The target is the C-type lysozyme inhibitor domain-containing protein from Allofrancisella.

Target sequence: MRKIKCLSIYFLLFIYACLECYSYALDVEKDAQSIFVDNKKEEIILTFYSLSDKSLSFIKLIYQGKEYTLPQVVSADGARFDDGRDIAIWLKGDRLYLDKNNQTFQRKEFFLDTSK

Starting minibinder: GSEDEAAAAADYDAENASAEDIASFAFIYEARRRLKAPGLSNGELDAILDKIKSRYKKAKNPRTKRQLLDLYLTVKYIRDSQ

Computed backbone of the complex, before any changes:
């Protein structure tokens, strides 16, 4: 069990932590939607979401008929979103760089479609 | 070969797992179990949402962040449906 070492101890701590009282959760807001295209007319539909206090930022990405949900992760330049599994994107200016299967040598470049 | 494949597949081995990632996994597991049980109040759901948000802000591992986000959206959907 490489990923989980003391599950039962954390289980007990989780039970005690759930006794806290909170007010209402913040609303999830749809901030923007953009379409990106490559030179082969493939299309990425990108929708930005955040909590109303901006503490959580993520995107929903539609590419090749599949929908992906990607949280924002640390990036030195531009914005990076990564589902930790199949797909990551890097946004800089009007360009989108897509890495599928987490292999950067297969990176694809897309451009913002301003015709919409 | 197979040794390279095993190394590439071991992205969550013990040396790379943080205490924060382990705690978040335990939290996610128990929250999902609680969500299957009846009798969740909006107050309890709101508490779970705040805990998810707190852990999401601290998480650096993209897989952990994705699992917390998936749980957040699930709990939010349930909360909004009550």
């Amino acid at each position: 069990m490489r990923k989980i070492k003391c599950l039962s101890i954390y289980f007990l701590l989780f039970i005690y932590a759930c006794l806290e009282c909170y007010s209402y959760a913040l609303d999830v807001e749809k901030d923007a939607q953009s379409i990106f295209v490559d030179n082969k007319k493939e299309e990425i539909i990108l929708t930005f979401y955040s909590l109303s206090d901006k503490s959580l930022s993520f995107i929903k990405l539609i590419y090749q008929g599949k929908e992906y949900t990607l949280p924002q992760v640390v990036s030195a330049d531009g914005a990076r979103f990564d589902d930790g599994r199949d797909i990551a994107i890097w946004l800089k200016g009007d360009r989108l760089y897509l890495d599928k299967n987490n292999q950067t040598f297969q990176r694809k470049e897309f451009f913002l479609d301003t015709s919409k | 070969g197979s040794e390279d494949e095993a190394a590439a597949a071991a992205d969550y081995d013990a040396e790379n797992a943080s205490a924060e990632d382990i705690a978040s996994f335990a939290f996610i597991y128990e929250a999902r179990r609680r969500l299957k049980a009846p009798g969740l109040s909006n107050g309890e759901l709101d508490a779970i949402l705040d805990k998810i948000k707190s852990r999401y802000k601290k998480a650096k591992n993209p897989r952990t962040k994705r699992q917390l986000l998936d749980l957040y959206l699930t709990v939010k959907y349930i909360r909004d449906s009550q």

None of these binders was made or assayed; all structures and effects on binding are computed predictions.

The first candidate combined F27L, in the binder's second helix, with Y56Q, in its third, and predicted affinity decreased. Both swaps removed an aromatic ring. Neither this candidate nor the starting design settled into a reliable position on the target, so contacts could not explain the loss. The starting design remained the baseline.

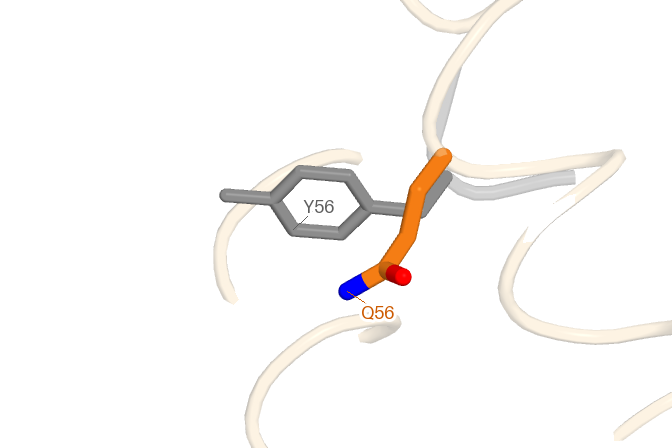
Y56Q, with the old binder laid onto the new pose and the old side chain in gray, the new in orange; target residues, blue in these close-ups, are too distant to appear. Each close-up shows one of several predicted models, with close polar atoms joined by dashes; some don't hold up in repeat predictions, and the text doesn't count them.

K65S, in the fourth helix, was also predicted to bind worse and was dropped. It traded a long, charged side chain for a short, polar one, but the placement on the target was again too uncertain to show why that mattered.

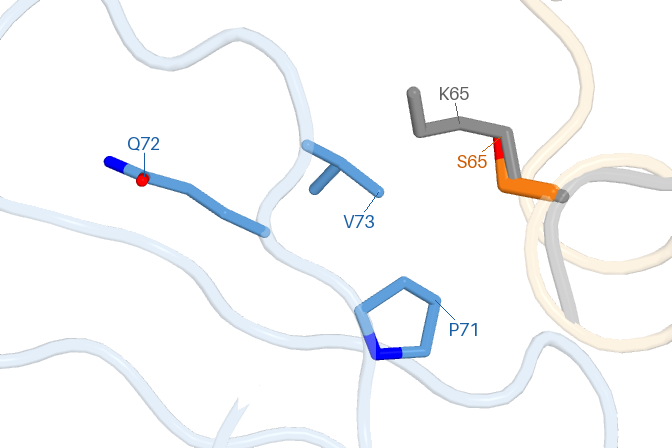
K65S with target residues P71, Q72 and V73.

With P62A, in the same helix, predicted affinity was essentially unchanged. Alanine frees the backbone from proline's ring, yet this alone produced no well-defined complex, and the baseline stood.

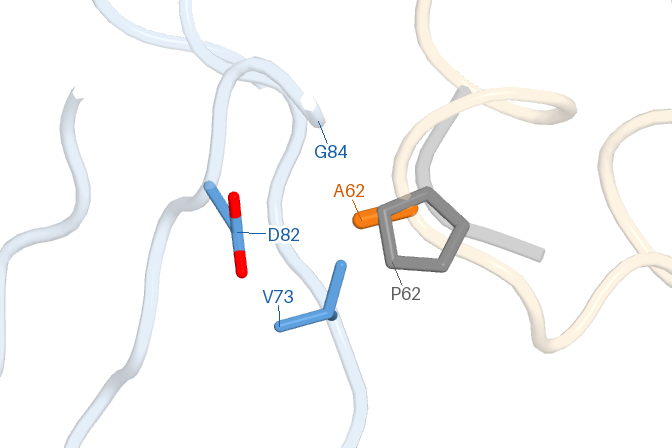
P62A with target residues V73, D82 and G84.

The next candidate joined P62A to L49M and R66K, and predicted affinity increased greatly. A defined complex emerged, in which the binder's A62 rested against the target's D82. The binder's K66 hydrogen-bonded to the backbone of target T69 and lay against target P71 and D83, an acidic neighbor that could suit a lysine. M49, in the third helix, made no consistent contact. P62A had done little alone, which suggested that one or both of the other swaps were needed, though neither was isolated. All three entered the new baseline.

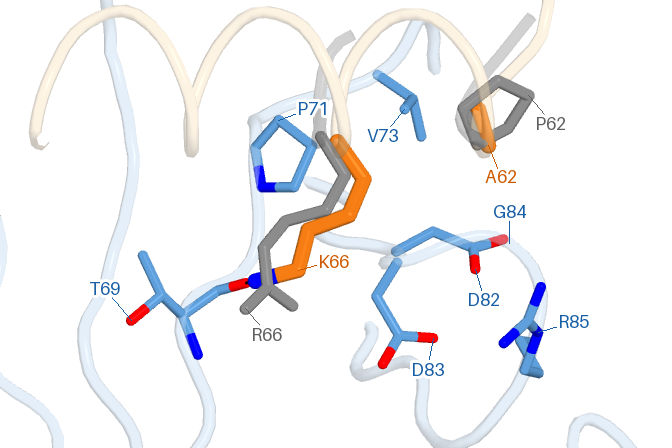
R66K and P62A with target residues T69, P71, D82, D83 and G84.

Y72P with K76E, both in the fourth helix, was predicted to bind far worse, and the pose became uncertain. The binder's Y72 had covered the target's L51 and L56, while K76 had touched target D27 and V28 and formed a salt bridge with the aspartate. Proline disrupts helices and glutamate would repel D27, so either could have done the damage. Both were discarded.

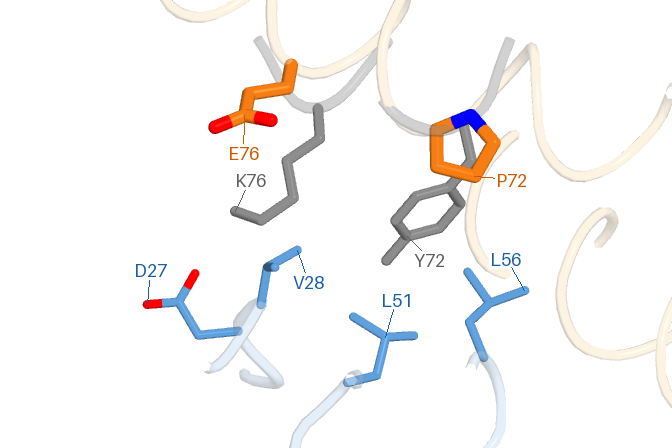
K76E and Y72P, laid onto the earlier design's pose, with target residues D27, V28, L51 and L56.

Predicted affinity decreased with D46N and R63G, and neither was kept. Position 46, in the third helix, had no lasting contact in either form. R63, in the fourth, had hydrogen-bonded to the backbone of target D83 and lain along G84 and R85 in that loop, whereas glycine only grazed D83 and G84. The arginine's contacts may have been worth more than the cost of its positive charge near target R85, although the swaps were not separated.

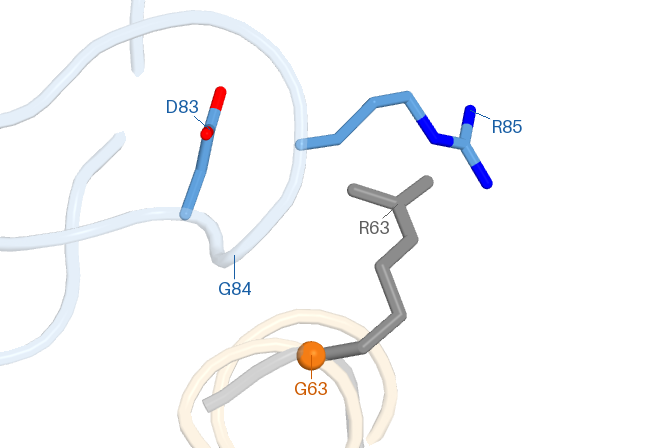
R63G with target residues D83, G84 and R85.

K76Q made little difference to predicted affinity. Glutamine stayed against target V28 but gave up the lysine's salt bridge to D27. The binder's R79 formed a bridge to that aspartate instead, which may have covered the loss. The baseline retained K76.

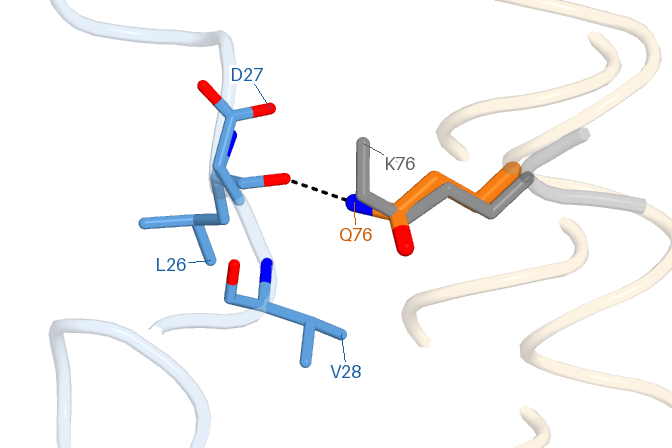
K76Q with target residues L26, D27 and V28.

K65M was predicted to bind better and became the baseline. The lysine had leaned on target P71 and hydrogen-bonded to the backbone of target Q72. Methionine gave up that bond but lay across both P71 and V73. Elsewhere, the binder's K53 came to touch target L26, and its Y56 lost a hydrogen bond to the backbone of target S57. A long, nonpolar side chain seemed to suit the proline and valine, a reading consistent with the poorer prediction for the short serine.

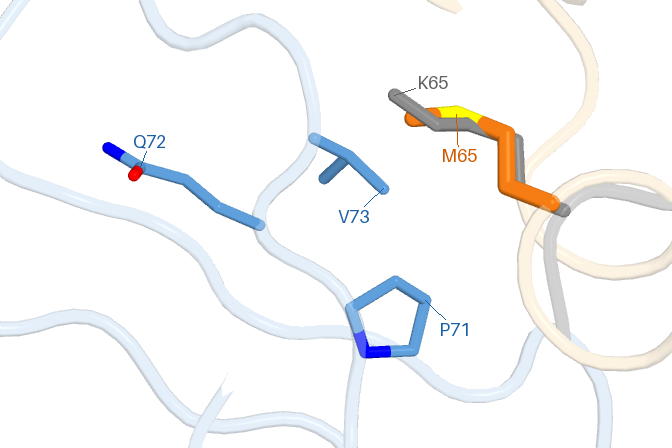
K65M with target residues P71, Q72 and V73.

For E3D, D13N and Y72R together, predicted affinity decreased sharply and no reliable pose remained. The first two swaps were in the first helix, at positions without stable target contacts. The third put a charge where tyrosine had met the target's L51 and L56. That mismatch was the likeliest cause, though it was not tried alone, and the candidate was set aside.

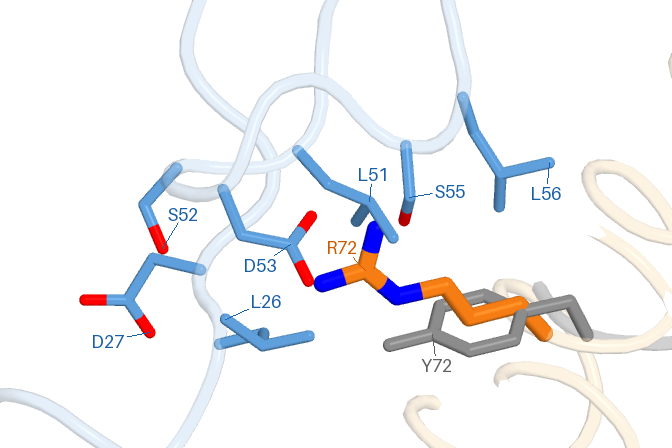
Y72R, laid onto the earlier design's pose, with target residues L26, L51, D53 and L56.

Y72F increased predicted affinity and was carried forward. Phenylalanine preserved the contacts with target L51 and L56 and added L26, while the binder's K76 no longer pressed against target D27. The swap removed only a hydroxyl group, so this cluster of leucines appeared to prefer a wholly nonpolar partner.

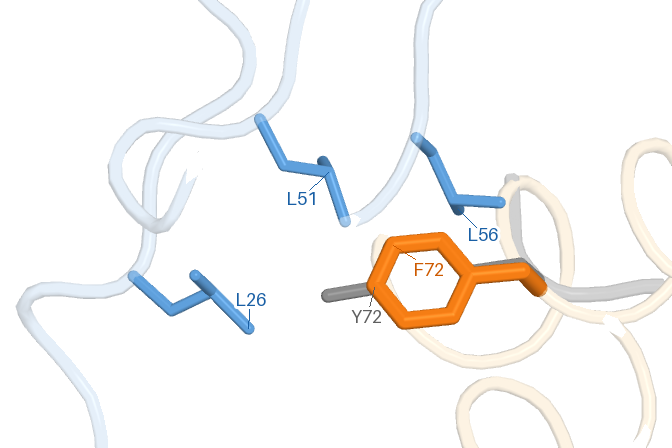
Y72F with target residues L26, L51 and L56.

A candidate carrying K53L, M65I and L73E was predicted to bind much worse, with no dependable pose, and was not adopted. K53, in the third helix, had touched target L26 and formed a salt bridge with target D53, which leucine could not do. Isoleucine offered less reach than methionine toward target P71 and V73, and glutamate put a charge where the binder's L73 had met the ring of target F58. Each was a plausible liability, but their shares could not be told apart.

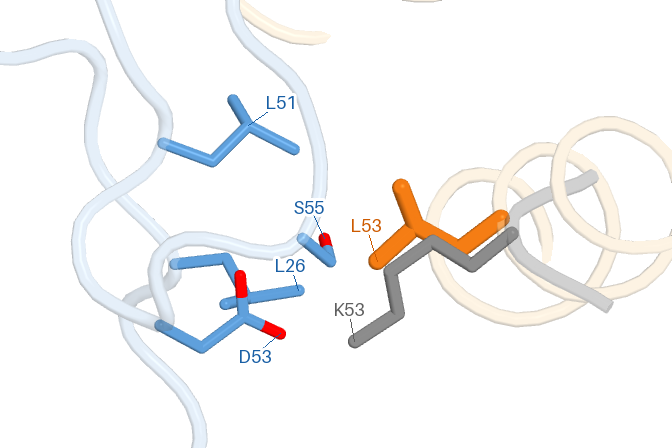
K53L with target residues L26, L51, D53 and S55.

Predicted affinity also decreased steeply with R63M, M65Q and F72Y, again leaving the pose undefined. Methionine could not reproduce R63's hydrogen bond to the backbone of target D83. Glutamine brought a polar tip toward target P71 and V73, and tyrosine returned the hydroxyl to the leucine cluster. Earlier baselines had held a pose with that tyrosine, so it probably did not account for the whole loss. The baseline was unchanged.

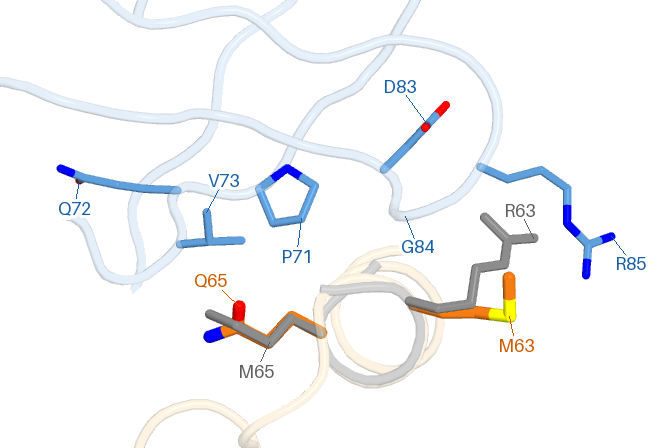
R63M and M65Q with target residues P71, V73, D83, G84 and R85.

L73F, on its own, was predicted to bind far worse and was rejected. The ring touched target F58, as leucine had, and found no further partner. The binder's Y56 regained its bond to the backbone of target S57, while K76 lost one to the backbone of target L26. These modest shifts did not readily explain so large a drop; the extra bulk next to the binder's F72 may have fitted poorly.

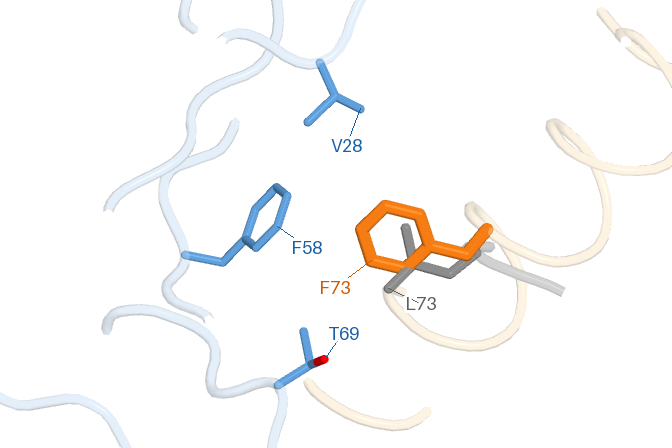
L73F with target residues V28, F58 and T69.

A10E left predicted affinity about where it was and was not retained. Neither alanine nor glutamate engaged the target from this first-helix position, and a new contact between the binder's K53 and target S55 brought no evident benefit.

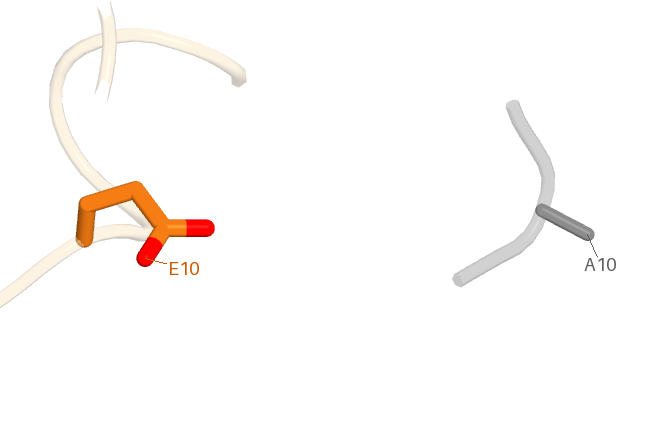
A10E, with the old binder laid onto the new pose and no target residue near enough to draw.

The pairing of D11P and K76E decreased predicted affinity, so the baseline held. Position 11 stayed clear of the target, though proline could have disturbed the first helix. At position 76, the lysine's hydrogen bond to the backbone of target L26 disappeared. Glutamate touched target V28 but sat close to D27, where like charges probably added a penalty.

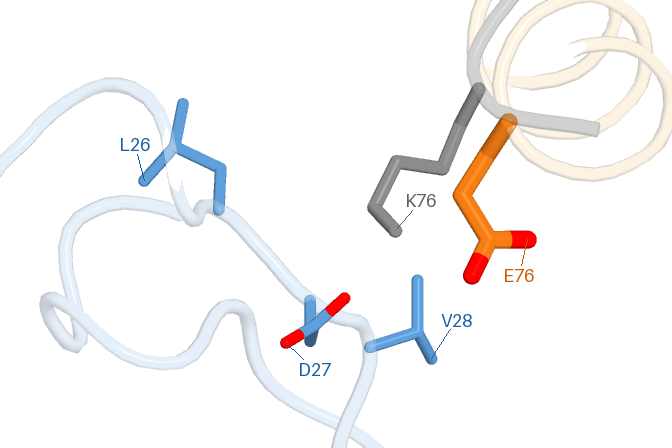
K76E with target residues L26, D27 and V28.

K76Q, tried again on a baseline now containing M65 and F72, was predicted to bind worse and was left out. Glutamine touched target V28, and the hydrogen bond to the backbone of target L26 passed from position 76 to the binder's R79. This time R79 gained no new salt bridge with target D27, which might explain why a previously harmless swap now had a cost.

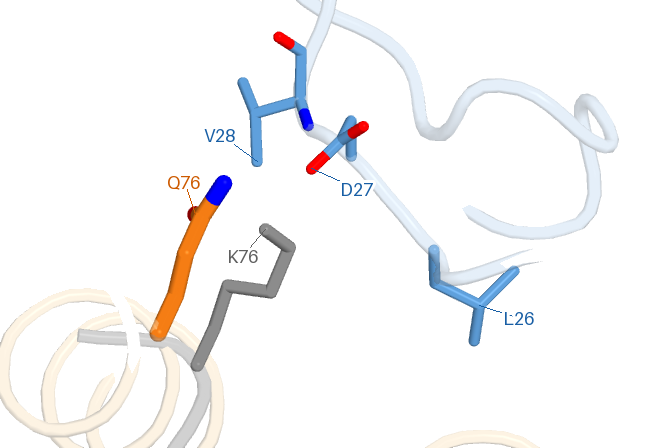
K76Q with target residues L26, D27 and V28.

When F72L accompanied L73F, predicted affinity increased. Position 72 shifted from the target's L26, L51 and L56 to its V28, L51 and F58. Position 73, formerly touching only F58, now spread across the target's strands, meeting V28, Y49, F58, K60 and T69. The binder's M49 reached target L26, and R79 took over K76's bond to that residue's backbone. There were apparent costs, too: binder D80 approached the like-charged target D27, M65 left target V73, and K66 lost its bond to target T69. Since L73F alone had been strongly unfavorable, the smaller leucine probably allowed the neighboring ring to seat itself. Both swaps were kept.

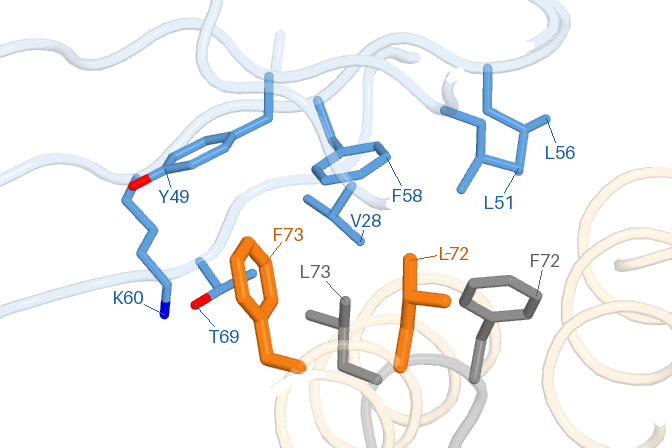
L73F and F72L with target residues V28, Y49, L51, F58, K60 and T69.

This candidate was the best overall. Carrying L49M, P62A, K65M, R66K, Y72L and L73F relative to the start, it had a confidently modelled interface and was predicted to bind far better than the starting design.

Final sequence: GSEDEAAAAADYDAENASAEDIASFAFIYEARRRLKAPGLSNGELDAIMDKIKSRYKKAKNARTMKQLLDLLFTVKYIRDSQ

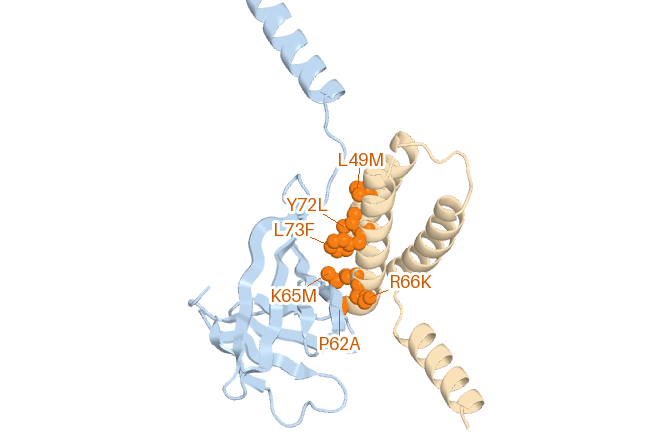
The whole final complex, with the target in pale blue, the binder in pale orange and side chains that differ from the start as orange spheres.

For this target, the predictions favored a nonpolar face on the binder's fourth helix. L69, L72 and F73 covered the target's strands around V28, L51, F58 and P71, with M65 also resting on P71. Size had to be chosen jointly: phenylalanine at 73 was favored beside leucine at 72, but not beside another phenylalanine. From the third helix, M49 and Y56 added nonpolar contacts with target L26, and with L56 and P71, respectively.

Around that core, the favored designs used long, basic side chains to meet the target's acidic loops: binder K53 at D53, R63 and K66 at D83, and K76 and R79 at D27. The predictions argued against proline or charge at binder positions 72 and 73, glutamate at 76, and removing the side chains of R63 or K53, although those warnings came from combined swaps. The first-helix positions that were varied offered no contact with the target and no predicted gain.